# Fitting a helical minibinder to an archaeal DUF4314 protein

The surface our binder covers is a patch of β-strands with exposed aromatic and aliphatic side chains, bordered by a proline-rich loop and by loops carrying charged residues. It belongs to the target, a DUF4314 domain-containing protein from an archaeon.

Here is the target: MLEDLVGKRIKLLDMKNELSFGKTLKRGDIGTVVDVNKVNLPPKPFTQIWVKFDNGNFIALLMGEDRFEIL

And here is our starting minibinder, 91 residues long: SPAREAAEMLVLIFAAQVGGFVSYLRVVKEEGEDVEEARRAILERMEELFREAEELLERLARRLPEEEAERLRRELREAYEERVEALERIQ

Predicted structure:
């Protein structure tokens, strides 16, 4: 059974998005999961985890690639 | 104002969503998959999302001071263009 991530508090550990990571977001930032969205694009579908961070930033984490800790 | 808050959230959501596509294309490359096919599909989807976001922003912006409306239009376009450039740099 898949865990229901929506509403969970998470701590960011690492992410592929260089536009945000190291600039407006960093390891240790905390946010709340607001949605989980499946995107159909080649070569295969992927899942985004949408997080509203306490510092006001909003990002889509890539499930299975970006790293976060559920608090 | 409700309209201002909605317009600011629209820009943030758009930027986050399309930023996630840049992360995805980087993974496609790292896994040795067809980057060009994925980039093409991503860019097509991003353009659709950008046009949709622009249309909604215009409706919300009618309720805003022109200075704020112009700022939000600029932020939306900059978010879009920056991510297009990032995708083009992934070889």
């Amino acid at each position: 059974m898949l865990e229901d991530l929506v509403g969970k508090r998470i701590k960011l550990l690492d992410m592929k998005n260089e536009l945000s990571f190291g600039k407006t977001l960093k390891r240790g930032d905390i946010g709340t999961v607001v949605d989980v969205n499946k995107v159909n694009l080649p070569p295969k579908p992927f899942t985004q985890i949408w997080v509203k961070f306490d510092n006001g930033n909003f990002i889509a984490l890539l499930m299975g690639e970006d790293r976060f800790e559920i608090l | 104002s409700p309209a201002r808050e909605a317009a600011e959230m629209l820009v943030l959501i758009f930027a986050a969503q399309v930023g996630g596509f840049v992360s995805y294309l980087r993974v496609v490359k790292e896994e040795g998959e067809d980057v060009e096919e994925a980039r093409r599909a991503i860019l097509e989807r991003m353009e659709e999302l950008f046009r949709e976001a622009e249309e909604l922003l215009e409706r919300l912006a009618r309720r805003l001071p022109e200075e704020e409306a112009e700022r939000l239009r600029r932020e939306l376009r900059e978010a879009y263009e920056e991510r297009v450039e990032a995708l083009e740099r992934i070889q």

The binder's first helix lies across the strands, while its second and third helices reach the loops. Every structure and outcome we discuss is a computational prediction, and none comes from an assay. Residues belong to the binder unless I call them the target's.

## 1. A41D/R83I

We begin with A41, which rests on target P42 from helix 2, and R83, which meets target L19 from helix 3. Changing both is predicted to impair binding severely, and no reliable pose emerges. Aspartate may sit poorly against a nonpolar proline ring, though either mutation could be responsible.

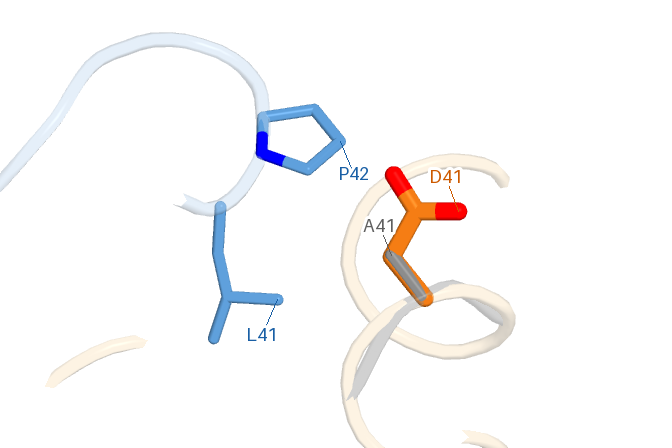
A41D is laid onto the earlier pose, with the old side chain gray, the new one orange, and target L41 and P42 blue. Here and below, any dashes link polar atoms that lie close in one sampled model; some don't hold up in repeat predictions, and the text doesn't count them.

## 2. M9F/R45Y

M9 in helix 1 only grazes target K52, while R45 in helix 2 lies against target L41 and hydrogen-bonds to the target's N40 backbone. This candidate underperforms in silico, and its placement is uncertain. Losing arginine's hold on that backbone is one possible cause.

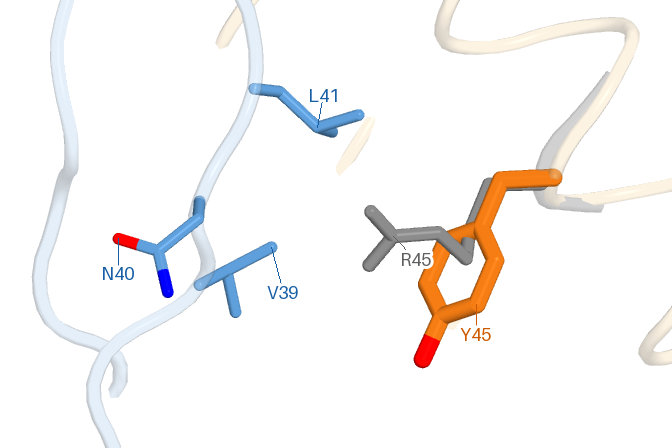
R45Y appears beside target V39, N40 and L41.

## 3. Y24F

On helix 1, Y24 nestles against target P42, P43 and F46 and hydrogen-bonds to the backbone of target P42 and K44. Removing its hydroxyl is predicted to improve binding, so F24 enters the running best. The ring keeps the same packing partners. Perhaps those hydrogen bonds do not repay the cost of taking a hydroxyl out of water.

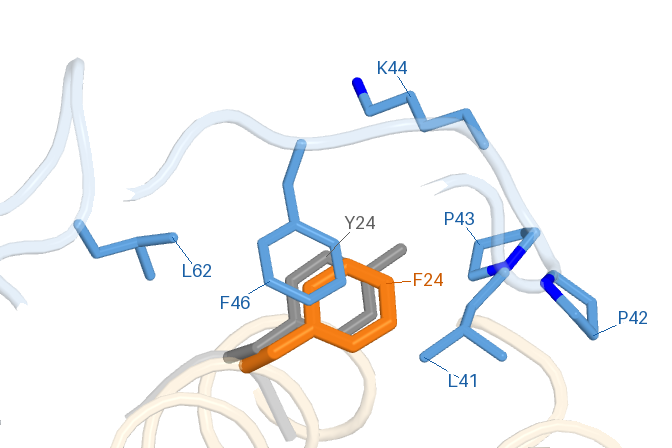
Y24F is shown among target P42, P43, K44 and F46.

## 4. A16L/R26Y

Along the same helix, A16 touches target F58 and I59, and R26 currently has no steady partner. The pair underperforms in silico. L16 adds target W50 and A60, and Y26 meets target N17 and hydrogen-bonds to target E18. However, I13 loses target F58 and E37 loses target P42, suggesting that the extra bulk shifts the binder.

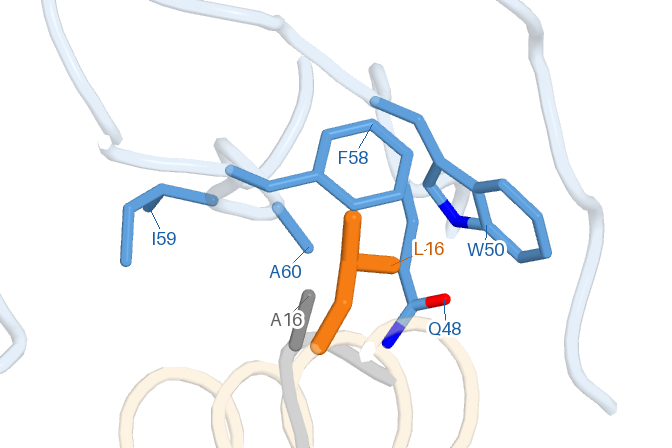
A16L faces target W50, F58, I59 and A60.

## 5. Q17N

Q17, in the middle of helix 1, leans on target W50 and makes a backbone hydrogen bond with target Q48. The shorter amide is predicted to impair binding. The asparagine still touches target W50 and hydrogen-bonds to target Q48, so the contacts offer no clear explanation.

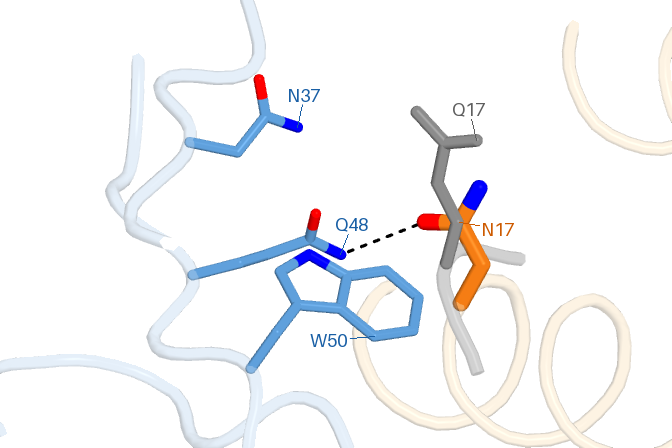
Q17N sits near target N37, Q48 and W50.

## 6. A16L

Now leucine alone replaces the alanine against target F58 and I59. It underperforms in silico by a wide margin, with no dependable pose. The helix probably runs too close to the strands here to admit a leucine.

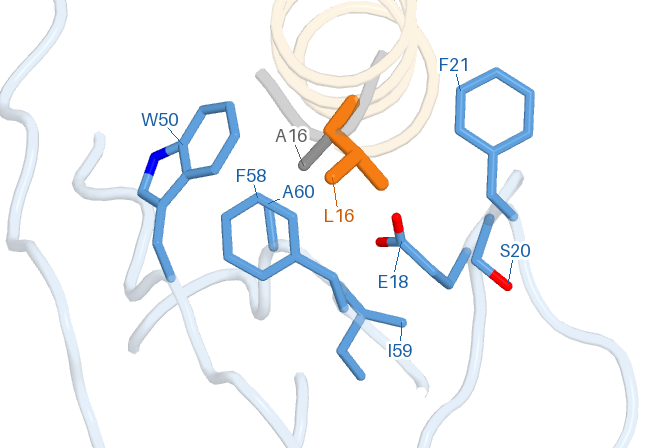
A16L is drawn with target W50, F58, I59 and A60.

## 7. Q17Y

We return to the glutamine beside target Q48 and W50 and try an aromatic ring. Tyrosine is predicted to impair binding greatly. The model cannot place this binder with confidence, possibly because the ring crowds the site.

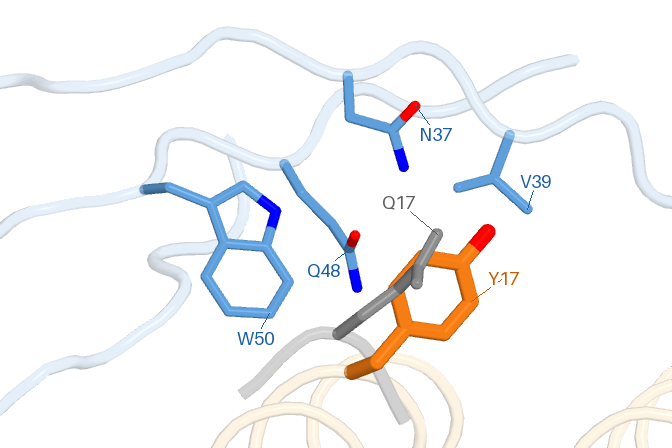
Q17Y appears with target N37, V39, Q48 and W50.

## 8. Q17L

What about leucine, closer to glutamine in size, against the same target Q48 and W50? This candidate underperforms heavily in silico and has no reliable pose. Bulk is a less likely explanation here, so the polar amide may itself matter.

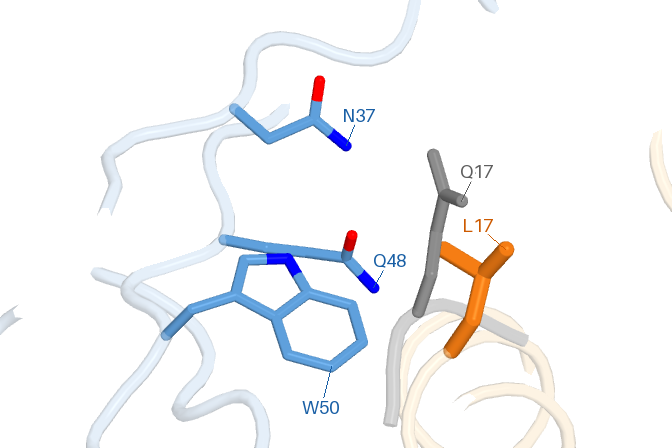
Q17L lies beside target N37, Q48 and W50.

## 9. F24L

Here an aliphatic side chain replaces the ring that meets target P42, P43 and F46. The swap is predicted to impair binding sharply, leaving the complex ill-defined. Aromatic faces stack well on prolines, and a smaller, branched leucine probably cannot cover the same surface.

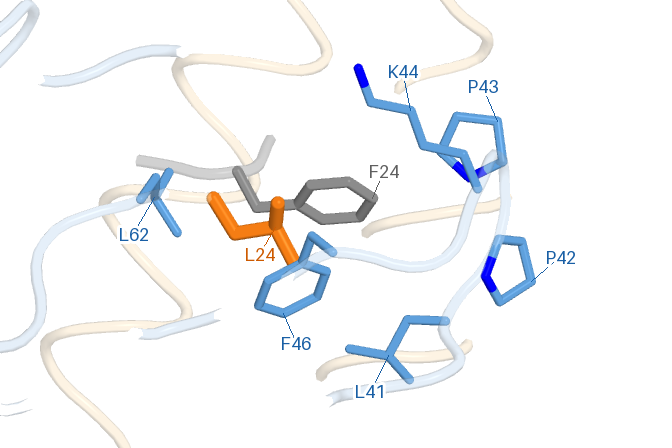
F24L is seen with target P42, P43 and F46.

## 10. A16V/E31Q

A16 rests on target F58 and I59, while E31, at the end of helix 1, sits near the like charge of target E65. Together these mutations underperform in silico. Q31 hydrogen-bonds to target K44 and E65, and V16 adds target W50 and A60. Meanwhile L12 replaces I13 on target F58, and V27 loses target K16. Valine may be nudging the helix out of position, though its effect is not isolated.

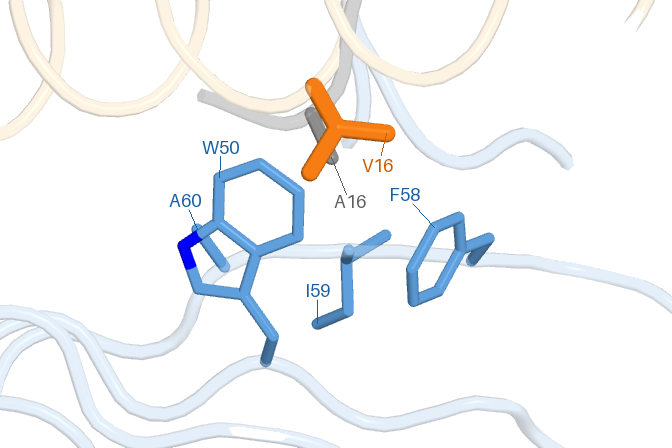
A16V is shown against target W50, F58, I59 and A60.

## 11. F21Q

From helix 1, F21 covers a hydrophobic cluster formed by target V39, L41 and F46. With glutamine there, the design underperforms drastically in silico. No trustworthy pose remains, plausibly because an amide is a poor cover for a greasy patch.

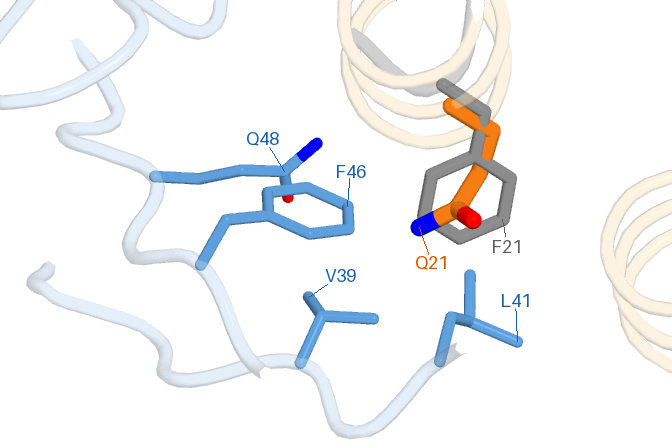
F21Q is laid onto the earlier pose beside target V39, L41, F46 and Q48.

## 12. I13L/E30Y

Also on helix 1, I13 contacts target W50 and F58, and E30 forms a salt bridge with target K16. This combination is predicted to impair binding strongly, and the pose becomes uncertain. Tyrosine cannot keep the charge pair, and leucine may fit the rings differently; we cannot separate the two effects.

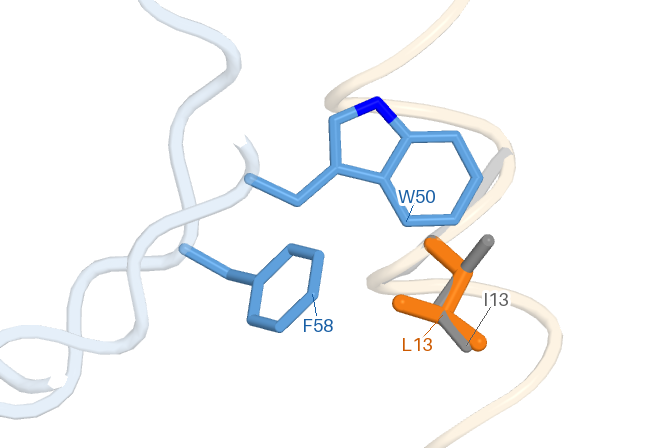
I13L is overlaid on the earlier pose next to target W50 and F58.

## 13. A16G/F24Y

This candidate removes the methyl touching target F58 and I59 and restores the hydroxyl on the ring against target P42, P43 and F46. In silico, it underperforms severely. Y24 hydrogen-bonds to the target's loop backbone, but G16 hardly reaches the strands, Q17 loses its backbone bond with target Q48, and R45 leaves target L41. The gap exceeds the one between tyrosine and phenylalanine alone, so glycine probably adds its own cost.

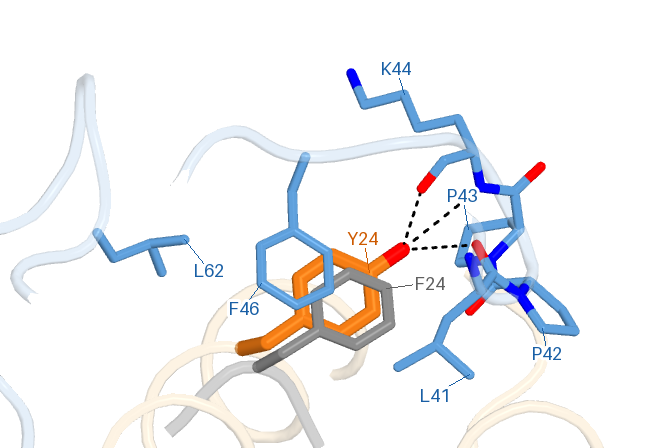
F24Y appears among target L41, P42, P43, K44, F46 and L62.

## 14. I13T/G20S

I13 lies on target W50 and F58, while G20, two turns along, just brushes target Q48 and A60. The candidate far outperforms the running best in silico, and both mutations carry forward.

T13 keeps both aromatic partners, and S20 hydrogen-bonds to target Q48, as Q17 now does in place of its backbone bond. M9 gains target F58, A16 moves from target F58 to W50, and V27 leaves target L62. Serine may fill a polar gap and steady the helix, but threonine could share the credit.

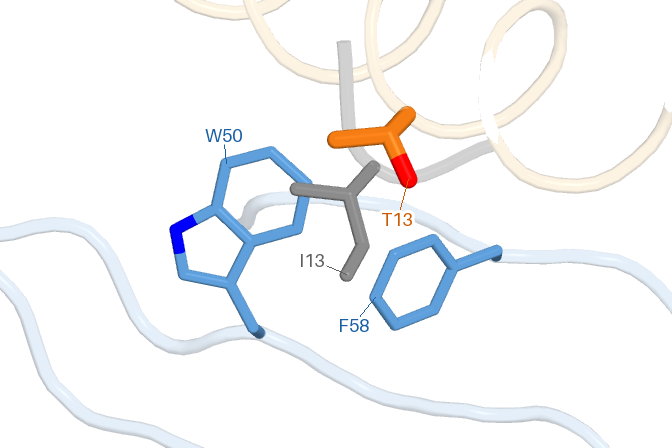
I13T faces target W50 and F58.

## 15. M9R/R26K

M9 now rests on target F58, and R26 only skims target K16 and E18. Predicted binding is essentially unchanged, so the running best stays. K26 lies along target K16 and hydrogen-bonds to its backbone, while R9 finds no steady partner and T13 loses target F58. The gains and losses may cancel.

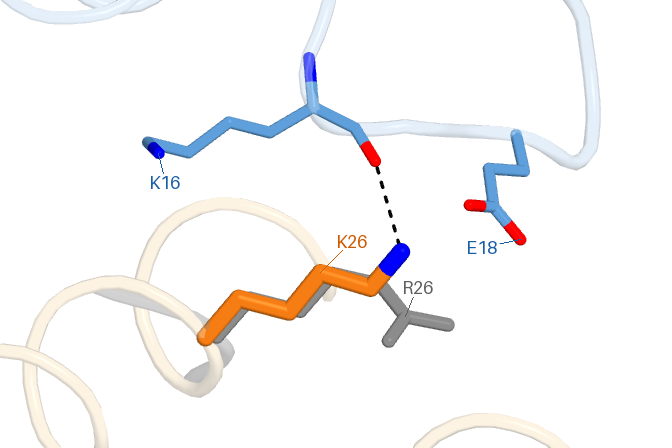
R26K is drawn near target K16 and E18.

## 16. F24L/E31H

F24 now touches target L41, P42, P43 and F46, and E31 remains near target E65. Mutating both is predicted to impair binding greatly, with no convincing pose. The resemblance to F24L alone points to the missing ring, leaving histidine's role unclear.

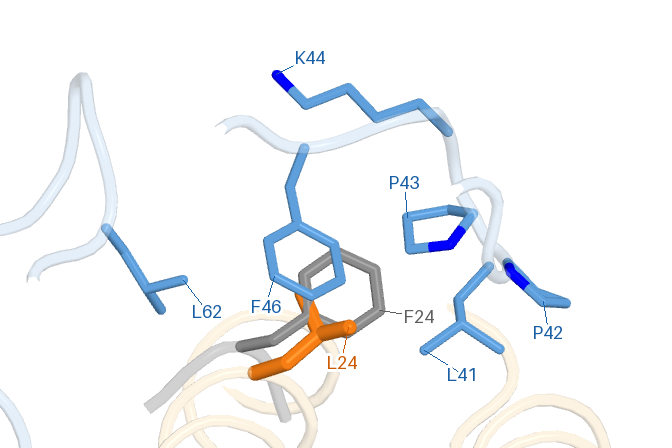
F24L sits among target L41, P42, P43 and F46.

## 17. Q17N/S23D

Q17 engages target Q48 and W50, while S23, also on helix 1, touches target L62 and hydrogen-bonds to the backbone of the target's N17. This pair outperforms the running best in silico and takes its place.

The binder's N17 keeps glutamine's partners, and F21 regains target V39. D23 contacts target K16, N17 and L62, where the lysine's positive charge may offset repulsion from nearby target D66. Since Q17N alone underperforms, it is tempting to credit aspartate, but T13 and S20 have also changed the setting.

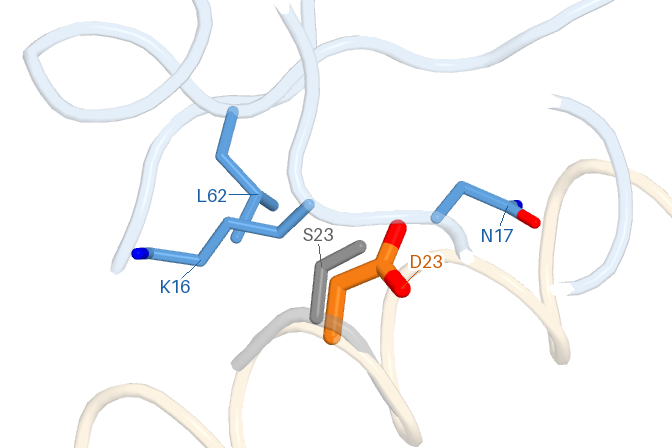
S23D appears beside target K16, N17 and L62.

## 18. N17V

The binder's N17 hydrogen-bonds to target Q48 and leans on target W50. Valine in its place is predicted to impair binding severely. It keeps target W50 but loses the hydrogen bond, while F21, D23 and R45 lose target V39, K16 and L41, respectively. That polar link may help position the whole binder.

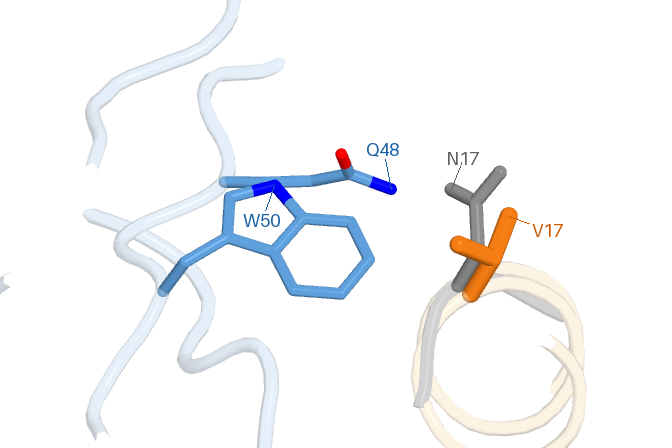
N17V is shown with target Q48 and W50.

## What this target wants from a binder

Our best design is candidate 17, carrying I13T/Q17N/G20S/S23D/Y24F. It far outperforms the start in silico, with a confidently predicted interface.

Here is its sequence: SPAREAAEMLVLTFAANVGSFVDFLRVVKEEGEDVEEARRAILERMEELFREAEELLERLARRLPEEEAERLRRELREAYEERVEALERIQ

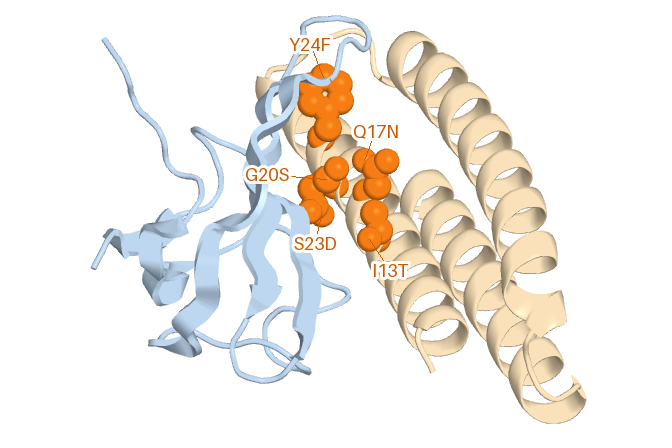
The final complex shows the target in pale blue and the binder in pale orange, with side chains that differ from the start as orange spheres.

The predictions favor an interface carried by helix 1, with phenylalanine at 21 over target V39, L41 and F46, and another at 24 against target P42 and P43. Near target W50 and F58, they favor alanine at 16 and accommodate threonine at 13. Around target Q48, they favor hydrogen-bonding side chains: an amide at 17, and serine at 20, tested only alongside T13.

At the edges, the favored design has D23 and E30 near target K16, and A41 and R45 against the target's proline-rich loop, though none of these is tested alone. The models argue against enlarging or removing the side chain at 16, putting hydrophobic residues at 17, and giving up either aromatic ring. Throughout, added contacts alone do not guarantee better predicted binding, so ask what each mutation disturbs elsewhere.